# A helical minibinder against a SnoaL-like enzyme from Inhella

The surface this minibinder covers is built largely from loops, with contributions from a helix and several strands. It belongs to a putative SnoaL-like aldol condensation-catalyzing enzyme from Inhella, and it mixes aromatic side chains, acidic groups and exposed backbone.

Target sequence, possibly one domain of the enzyme: MDCQALEAEDLLRQFWQLANTQQWTAMGQLLDPGLRYEVPQTREFITGREGFVDFFATWPQPWRVEVERCIAQGDQLAVQMSFHDDSGSPMTCVGFYELAGGRIRRIVEYWPVNYEPPARHSAHVQRLP

Starting binder: MIDFESEKVQKIMKKVLSEDQQEEFKSAMRKFFEENQDLIESGDFVELQARFREALEELLAEMDDLTLIERFFLFMRFMQELQKFLRELRQ

Here is the predicted structure of the unmutated complex.
């Protein structure tokens, strides 16, 4: 892992730690003023860091995000996260982040839906408990 | 069917739904399970999940005063609850 990738991963982890501790002003300082946040599954987007921070700051507590995996190359990150709250098992989120000038400029998020698979005929396919 | 009286499921609903909306939601979802008992008994989980998705999306679209994010939250949580229910049936 090169120094730039380590710095990008540290920034990403710091970003969500600030959200987890409700440090919204500090969280916003890690965002580019013209941030673009997108959820292609719903065709929704937010433009601007203030709107992004307000959206997350107003979601009913308690909740937190755990960064499960972060893979960085240059100013690009692929991130697997789990969203935790008091209403069920964690939800998985996969996101792609772009950095510019040491700040997050773009986030694209996908929220996979849990489902029960069809019956499998292969003995090699096993299931976690 | 999903146990709509469980503490866990009630917490999901209470996060974004009023008491009246919770009763409307539970009524519609119980009706779904009643109307689709044959799929549950036959184990046609692919078709059951497809129908549940459609019924849930339609129900959430009809409920007044929900933001898009609140609808997405309920959608994700209840698809998760359905998968858990089906997983338990398969055991």
């Amino acid at each position: 892992m090169d120094c730039q990738a380590l710095e990008a991963e540290d920034l990403l982890r710091q970003f969500w730690q600030l959200a987890n501790t409700q440090q919204w002003t500090a969280m916003g300082q890690l965002l580019d003023p013209g941030l673009r946040y997108e959820v292609p599954q719903t065709r929704e987007f937010i433009t601007g860091r203030e709107g992004f921070v307000d959206f997350f700051a107003t979601w009913p507590q308690p909740w937190r995000v755990e960064v499960e995996r972060c893979i960085a190359q240059g100013d690009q990150l692929a991130v697997q996260m789990s969203f935790h709250d008091d209403s069920g098992s964690p939800m998985t989120c996969v996101g792609f982040y772009e950095l510019a000038g040491g700040r997050i400029r773009r986030i694209v998020e996908y929220w996979p839906v849990n489902y029960e698979p069809p019956a499998r005929h292969s003995a090699h396919v096993q299931r976690l408990p | 069917m999903i146990d709509f009286e469980s503490e866990k499921v009630q917490k999901i609903m209470k996060k974004v739904l009023s008491e009246d909306q919770q009763e409307e939601f539970k009524s519609a979802m119980r009706k779904f399970f009643e109307e689709n008992q044959d799929l549950i008994e036959s184990g046609d989980f692919v078709e059951l999940q497809a129908r549940f998705r459609e019924a849930l999306e339609e129900l959430l679209a009809e409920m007044d005063d929900l933001t898009l994010i609140e609808r997405f939250f309920l959608f994700m949580r209840f698809m998760q609850e359905l998968q858990k229910f089906l997983r338990e049936l398969r055991q």

The target's Phe55, Trp59, Met91, Trp111 and Val113 form a hydrophobic patch, flanked by Glu44, the loop from Asp85 to Pro90, and a stretch around Glu116. The 91-residue binder lays its fourth helix across this surface, supported by its first and third.

All structures and effects on binding described here are computed, not measured. Each design mutates the current lead, initially the starting binder, and is compared with it.

## F73R

The binder's Phe73, in helix 4, packs against target Trp59. With arginine here, predicted affinity is far lower, and the mutation is dropped. No reliable binding mode emerges, probably because a charged group is a poor substitute for a ring beside tryptophan.

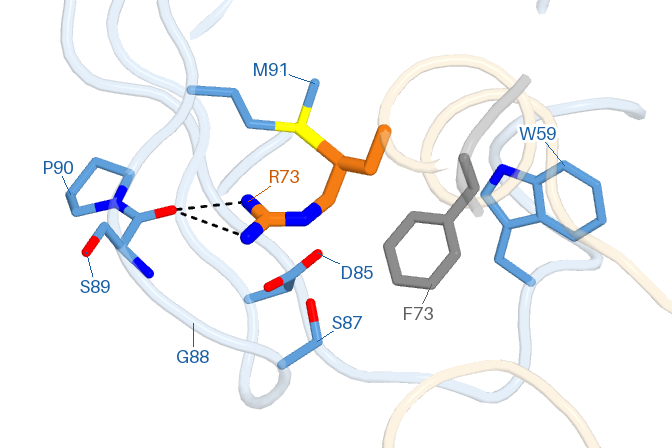
F73R near target Trp59, Asp85 and Met91, with the old side chain gray, the new one orange and target residues blue. These views use one predicted model apiece and draw its polar contacts as dashes; the text counts only contacts that most of the models share.

## Q80L + R87F

In helix 4, Gln80 hydrogen-bonds to the backbone of target Ser89 and Pro90, and Arg87 to that of target Leu128 and Pro129. Predicted affinity decreases sharply, leaving the lead unchanged. The complex cannot be placed with confidence. Neither new side chain can make hydrogen bonds, a plausible cause, though their effects cannot be separated.

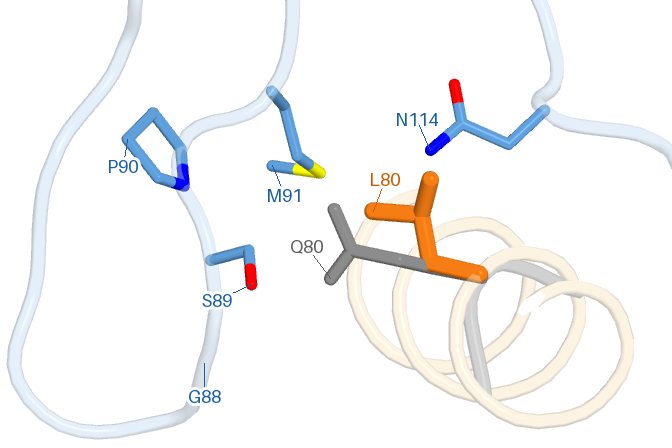
Q80L, overlaid on the lead's pose, near target Ser89 and Pro90.

## K15A + F73W

Lys15, in helix 1, lies against target Pro60 and forms salt bridges with Asp85 and Asp86, while the binder's Phe73 rests on target Trp59. Predicted affinity increases greatly, and this design becomes the lead.

Trp73 retains target Trp59, reaches Pro60, Gln61, Ser87 and Met91, and hydrogen-bonds to Asp85. Ala15 only grazes target Gln61, and the binder's Val16 now meets Pro60. The indole seems to suit this boundary, offering a broad nonpolar face and an NH donor. Shortening residue 15 may give it room, so the credit belongs to the pair.

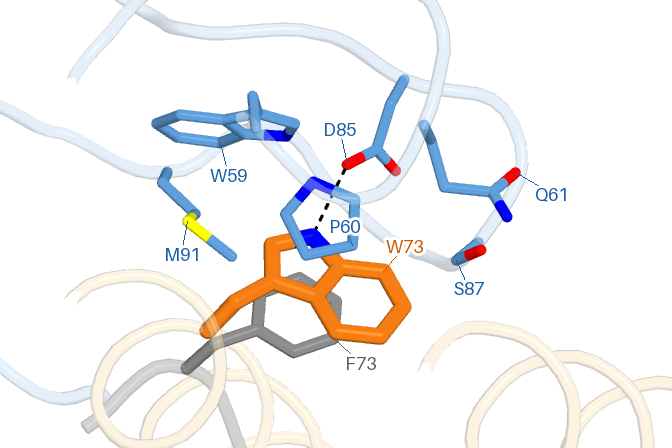
F73W among target Trp59, Pro60, Gln61, Asp85, Ser87 and Met91.

## A15Q + F72L

Ala15 brushes target Gln61, and Phe72, in helix 4, packs on target Trp59 and Trp111. This design has much lower predicted affinity and is set aside. Gln15 packs against Gln61, but Leu72 holds Trp111 without Trp59. Lost aromatic packing may be responsible, as may renewed bulk at position 15.

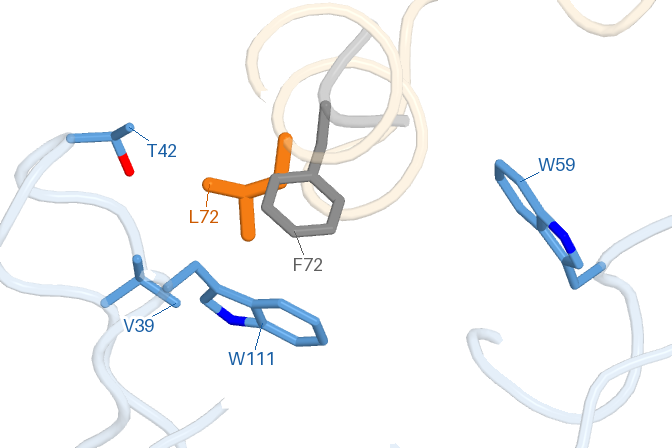
F72L beside target Trp59 and Trp111.

## T67K

Thr67, in the loop before helix 4, has no persistent contact with the target. Lysine leaves predicted affinity essentially unchanged, so the lead stands. The new side chain just skims target Thr58, apparently too lightly to matter.

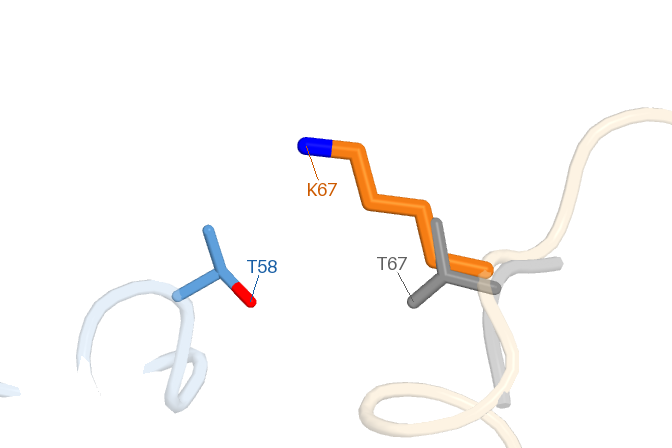
T67K near target Thr58.

## R77S + R90Q

Both arginines lie in helix 4. Arg77 forms a salt bridge with target Asp85, packs on Ser87, Gly88 and Met91, and hydrogen-bonds to the Ser89 backbone. The binder's Arg90 pairs with target Glu116 and bonds to the Pro117 backbone.

Predicted affinity is far lower, and neither mutation is kept. The resulting pose is uncertain. Both replacements remove a charge that complements the target, so either could explain the loss.

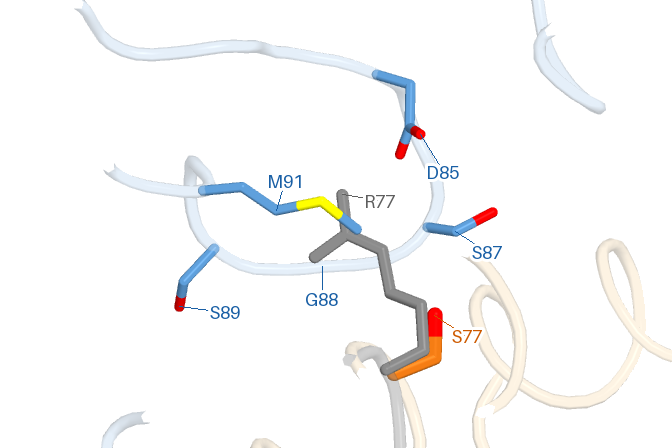
R77S, superimposed on the lead's pose, near target Asp85 and Ser89.

## F72W + R87E

Phe72 contacts target Trp59 and Trp111, and Arg87 in the current lead rests on target Glu116. The pair brings a large decrease in predicted affinity and is discarded.

Trp72 keeps Trp111 but exchanges Trp59 for target Val39 and Phe55. Glu87 finds no steady partner, and the binder's Gln83 and Leu86 lose interactions with Glu116. Repulsion between glutamates, an oversized ring, or both could be at work.

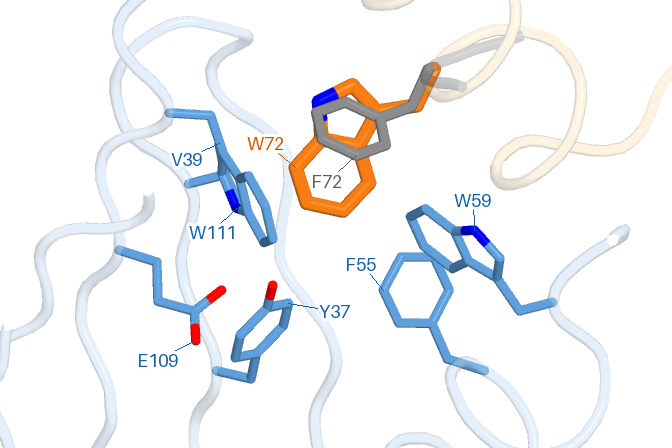
F72W among target Val39, Phe55, Trp59 and Trp111.

## F72M + W73F

The binder's Phe72 and Trp73 share target Trp59, with Phe72 also touching Trp111 and Trp73 bonding to Asp85. Predicted affinity is lower, and the lead is retained.

Met72 preserves both tryptophan contacts, while Phe73 gives up Met91 and the Asp85 hydrogen bond. This fits a role for the indole, although methionine's flexibility may also cost something.

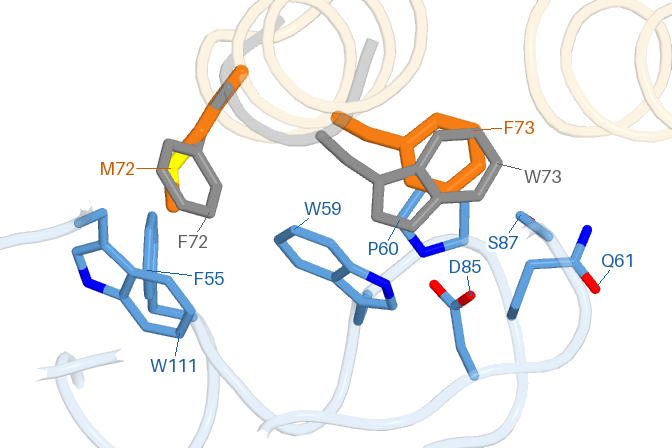
W73F and F72M with target Trp59, Asp85 and Trp111.

## R77W

Arg77 ties helix 4 to target Asp85 and the adjoining loop. Tryptophan decreases predicted affinity steeply and is not adopted. No dependable pose remains. This lone mutation suggests that bulk cannot replace arginine's charge and flexible reach.

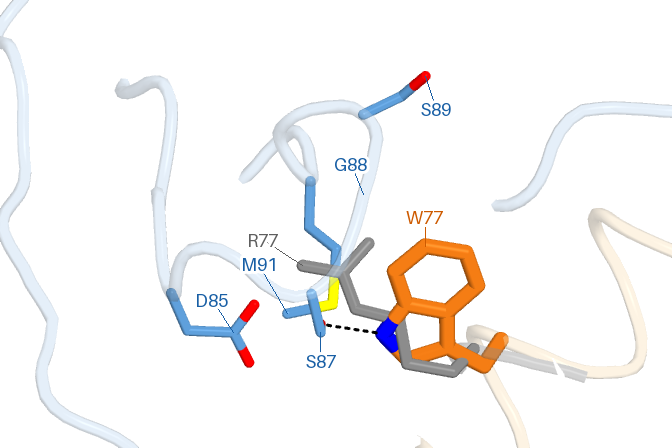
R77W beside target Asp85, Ser87, Gly88, Ser89 and Met91.

## W73R + Q80H

Trp73 spans target Trp59, Asp85 and Met91, and Gln80 bonds to the target's Ser89 backbone. Predicted affinity is again much lower, so the lead holds. The binder has no well-defined placement. Arginine at 73 could suffice to explain this, given its earlier effect alone, which leaves histidine's contribution unknown.

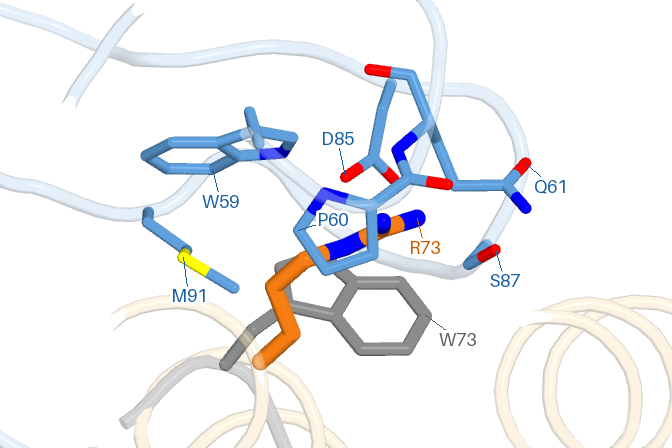
W73R, laid onto the lead's pose, near target Trp59, Asp85 and Met91.

## F45I + L86R

Phe45, in helix 3, lightly touches target Glu116, on which Leu86 of helix 4 packs. A large decrease in predicted affinity rules this design out.

Ile45 packs on Glu116, and Arg86 forms a salt bridge with it. However, Arg86 also approaches target Arg127, and the binder's Gln83 loses its Glu116 hydrogen bond. Repulsion and disturbed neighbors may outweigh the new ion pair.

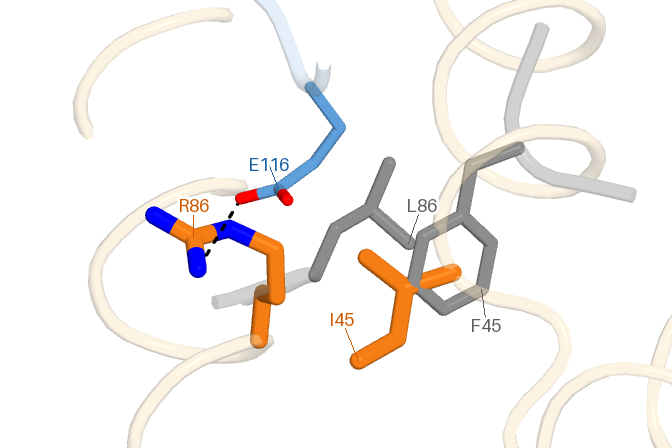
L86R and F45I around target Glu116.

## E70K + R77L

Glu70, early in helix 4, grazes target Pro60, while Arg77 pairs with target Asp85. Predicted affinity decreases greatly, and the lead stays. As with every replacement of Arg77 so far, no trustworthy pose results. The missing salt bridge is a likely cause, though Lys70 may contribute.

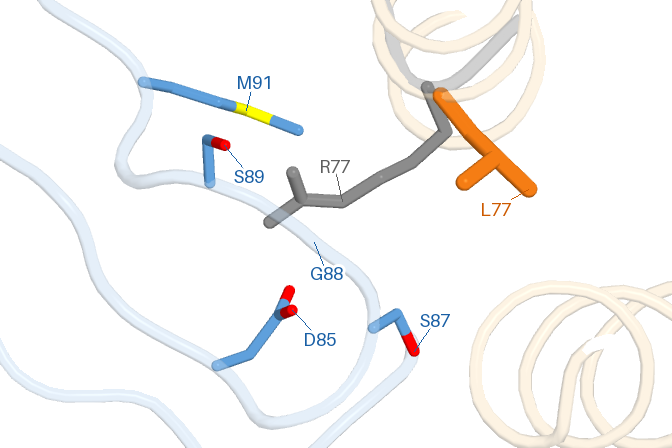
R77L, overlaid on the lead's pose, near target Asp85 and Ser89.

## T67K + I69S

Thr67 has no steady target partner, and Ile69, near the start of helix 4, packs on target Phe55, Thr58 and Trp59. Predicted affinity is higher, making this the new lead.

Ser69 keeps Phe55 and hydrogen-bonds to both the side chain and backbone of Thr58. Lys67 packs on Thr58, and the binder's Phe72 gains Phe55. Since T67K alone was neutral, the small hydroxyl side chain probably drives the gain, perhaps with help from lysine.

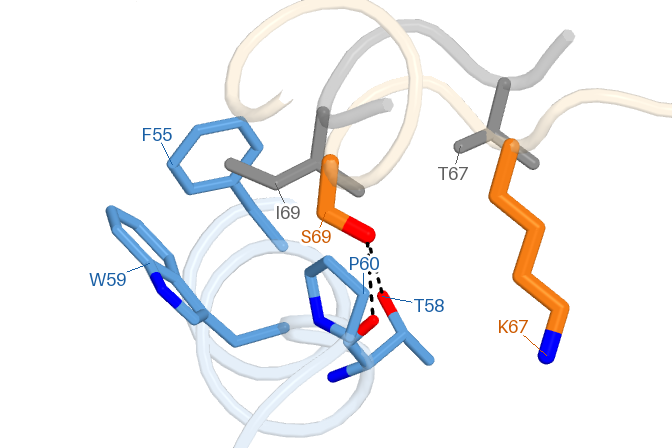
I69S and T67K beside target Phe55, Thr58, Trp59 and Pro60.

## L68Y

Leu68, at the start of helix 4, packs against target Phe55. Tyrosine increases predicted affinity and is carried forward. It retains Phe55 and adds packing and a hydrogen bond with target Glu44. A ring tipped with a hydroxyl seems well matched to this spot, where the hydrophobic patch meets an acid.

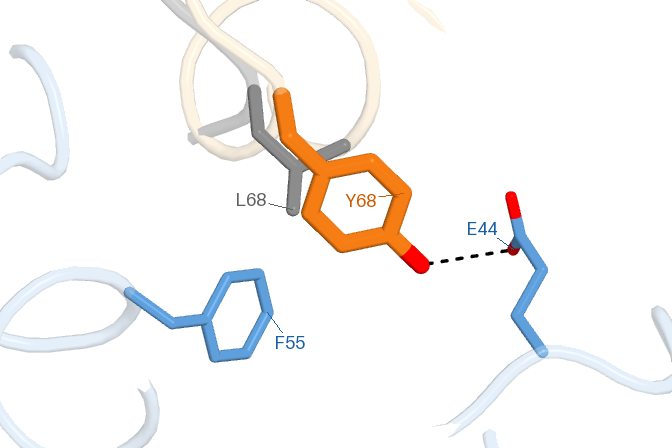
L68Y with target Glu44 and Phe55.

## K67W + M76I

Lys67 rests on target Thr58, and Met76, midway along helix 4, on target Met91 and Val113. The design is lower in predicted affinity and does not replace the lead.

Trp67 still touches Thr58, while Ile76 keeps Met91 and trades Val113 for Trp111. Branched isoleucine may fit less well than pliable methionine, but the contacts single out neither mutation.

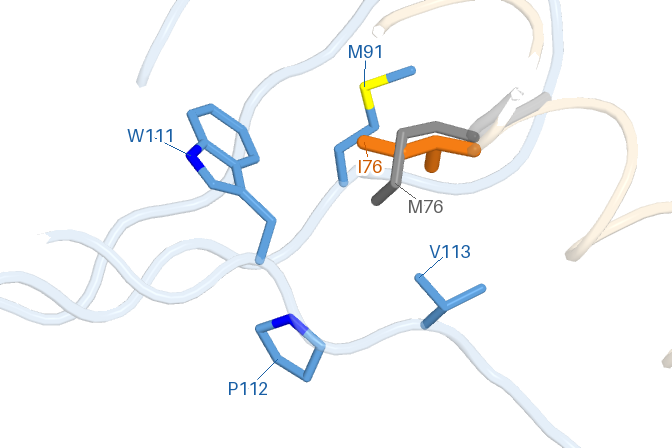
M76I near target Met91, Trp111 and Val113.

## R53D

Arg53, in helix 3, makes only glancing contact with target Val113. Predicted affinity is about the same with aspartate, and the lead keeps arginine. Asp53 has no lasting partner, and the binder's Gln49 shifts its backbone hydrogen bond from target Glu116 to Asn114. Position 53 appears peripheral.

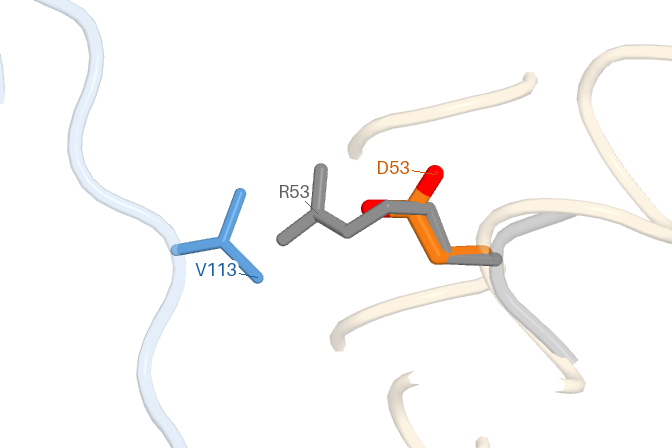
R53D near target Val113.

## S69D

Ser69 packs on target Phe55 and hydrogen-bonds to Thr58. With aspartate, predicted affinity is far lower, and serine stays. Asp69 loses the Thr58 bonds and lies against target Trp59 and Pro60. A carboxylate cannot donate hydrogen bonds as a hydroxyl does, and is probably costly to bury here.

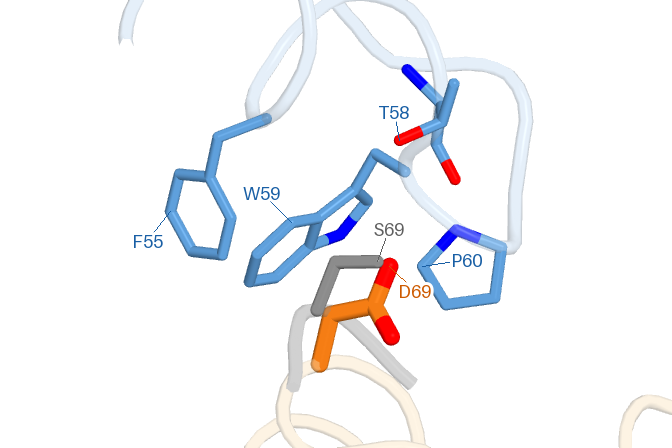
S69D among target Phe55, Thr58, Trp59 and Pro60.

## The resulting design

The best design carries K15A + T67K + L68Y + I69S + F73W. Its interface is confidently modelled, and its predicted affinity is far higher than the starting binder's.

Its sequence: MIDFESEKVQKIMKAVLSEDQQEEFKSAMRKFFEENQDLIESGDFVELQARFREALEELLAEMDDLKYSERFWLFMRFMQELQKFLRELRQ

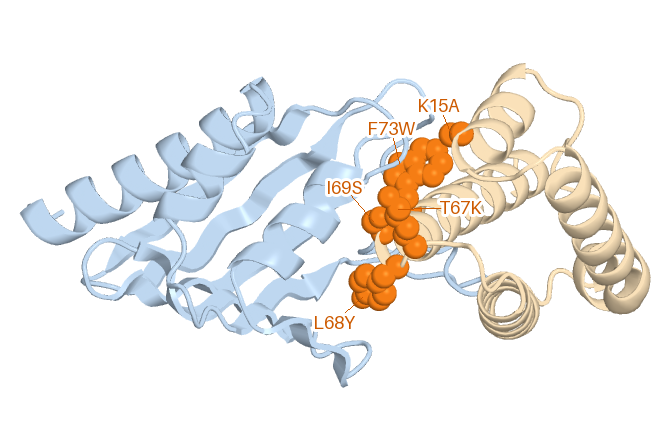
The whole complex, with the target pale blue, the binder pale orange and side chains that differ from the start as orange spheres.

## What this target wants from a binder

The predictions favor an interface carried by helix 4, with a hydrophobic center and hydrogen-bonding edges. At the center, Phe72 and Met76 cover the target's nonpolar patch, and Trp73, accompanied by a small residue at 15, links target Trp59 to Asp85. Position 77 favors arginine, to engage Asp85 and the loop backbone.

At one end, the predictions favor tyrosine at 68 for target Glu44 and Phe55, and a small hydroxyl at 69 for Thr58. Toward the other, Gln80 bonds to the target's Ser89 and Pro90 backbone, while Gln83, Leu86, Arg87 and Arg90 surround target Glu116. Support for keeping residues 72, 76, 80, 86, 87 and 90 comes only from paired mutations, and Gln83 is untested.

The clearest things to avoid are arginine at 73, aspartate at 69 and loss of Arg77. An added salt bridge need not raise predicted affinity if it crowds like charges or displaces existing bonds, and peripheral changes such as R53D or T67K alone offer little.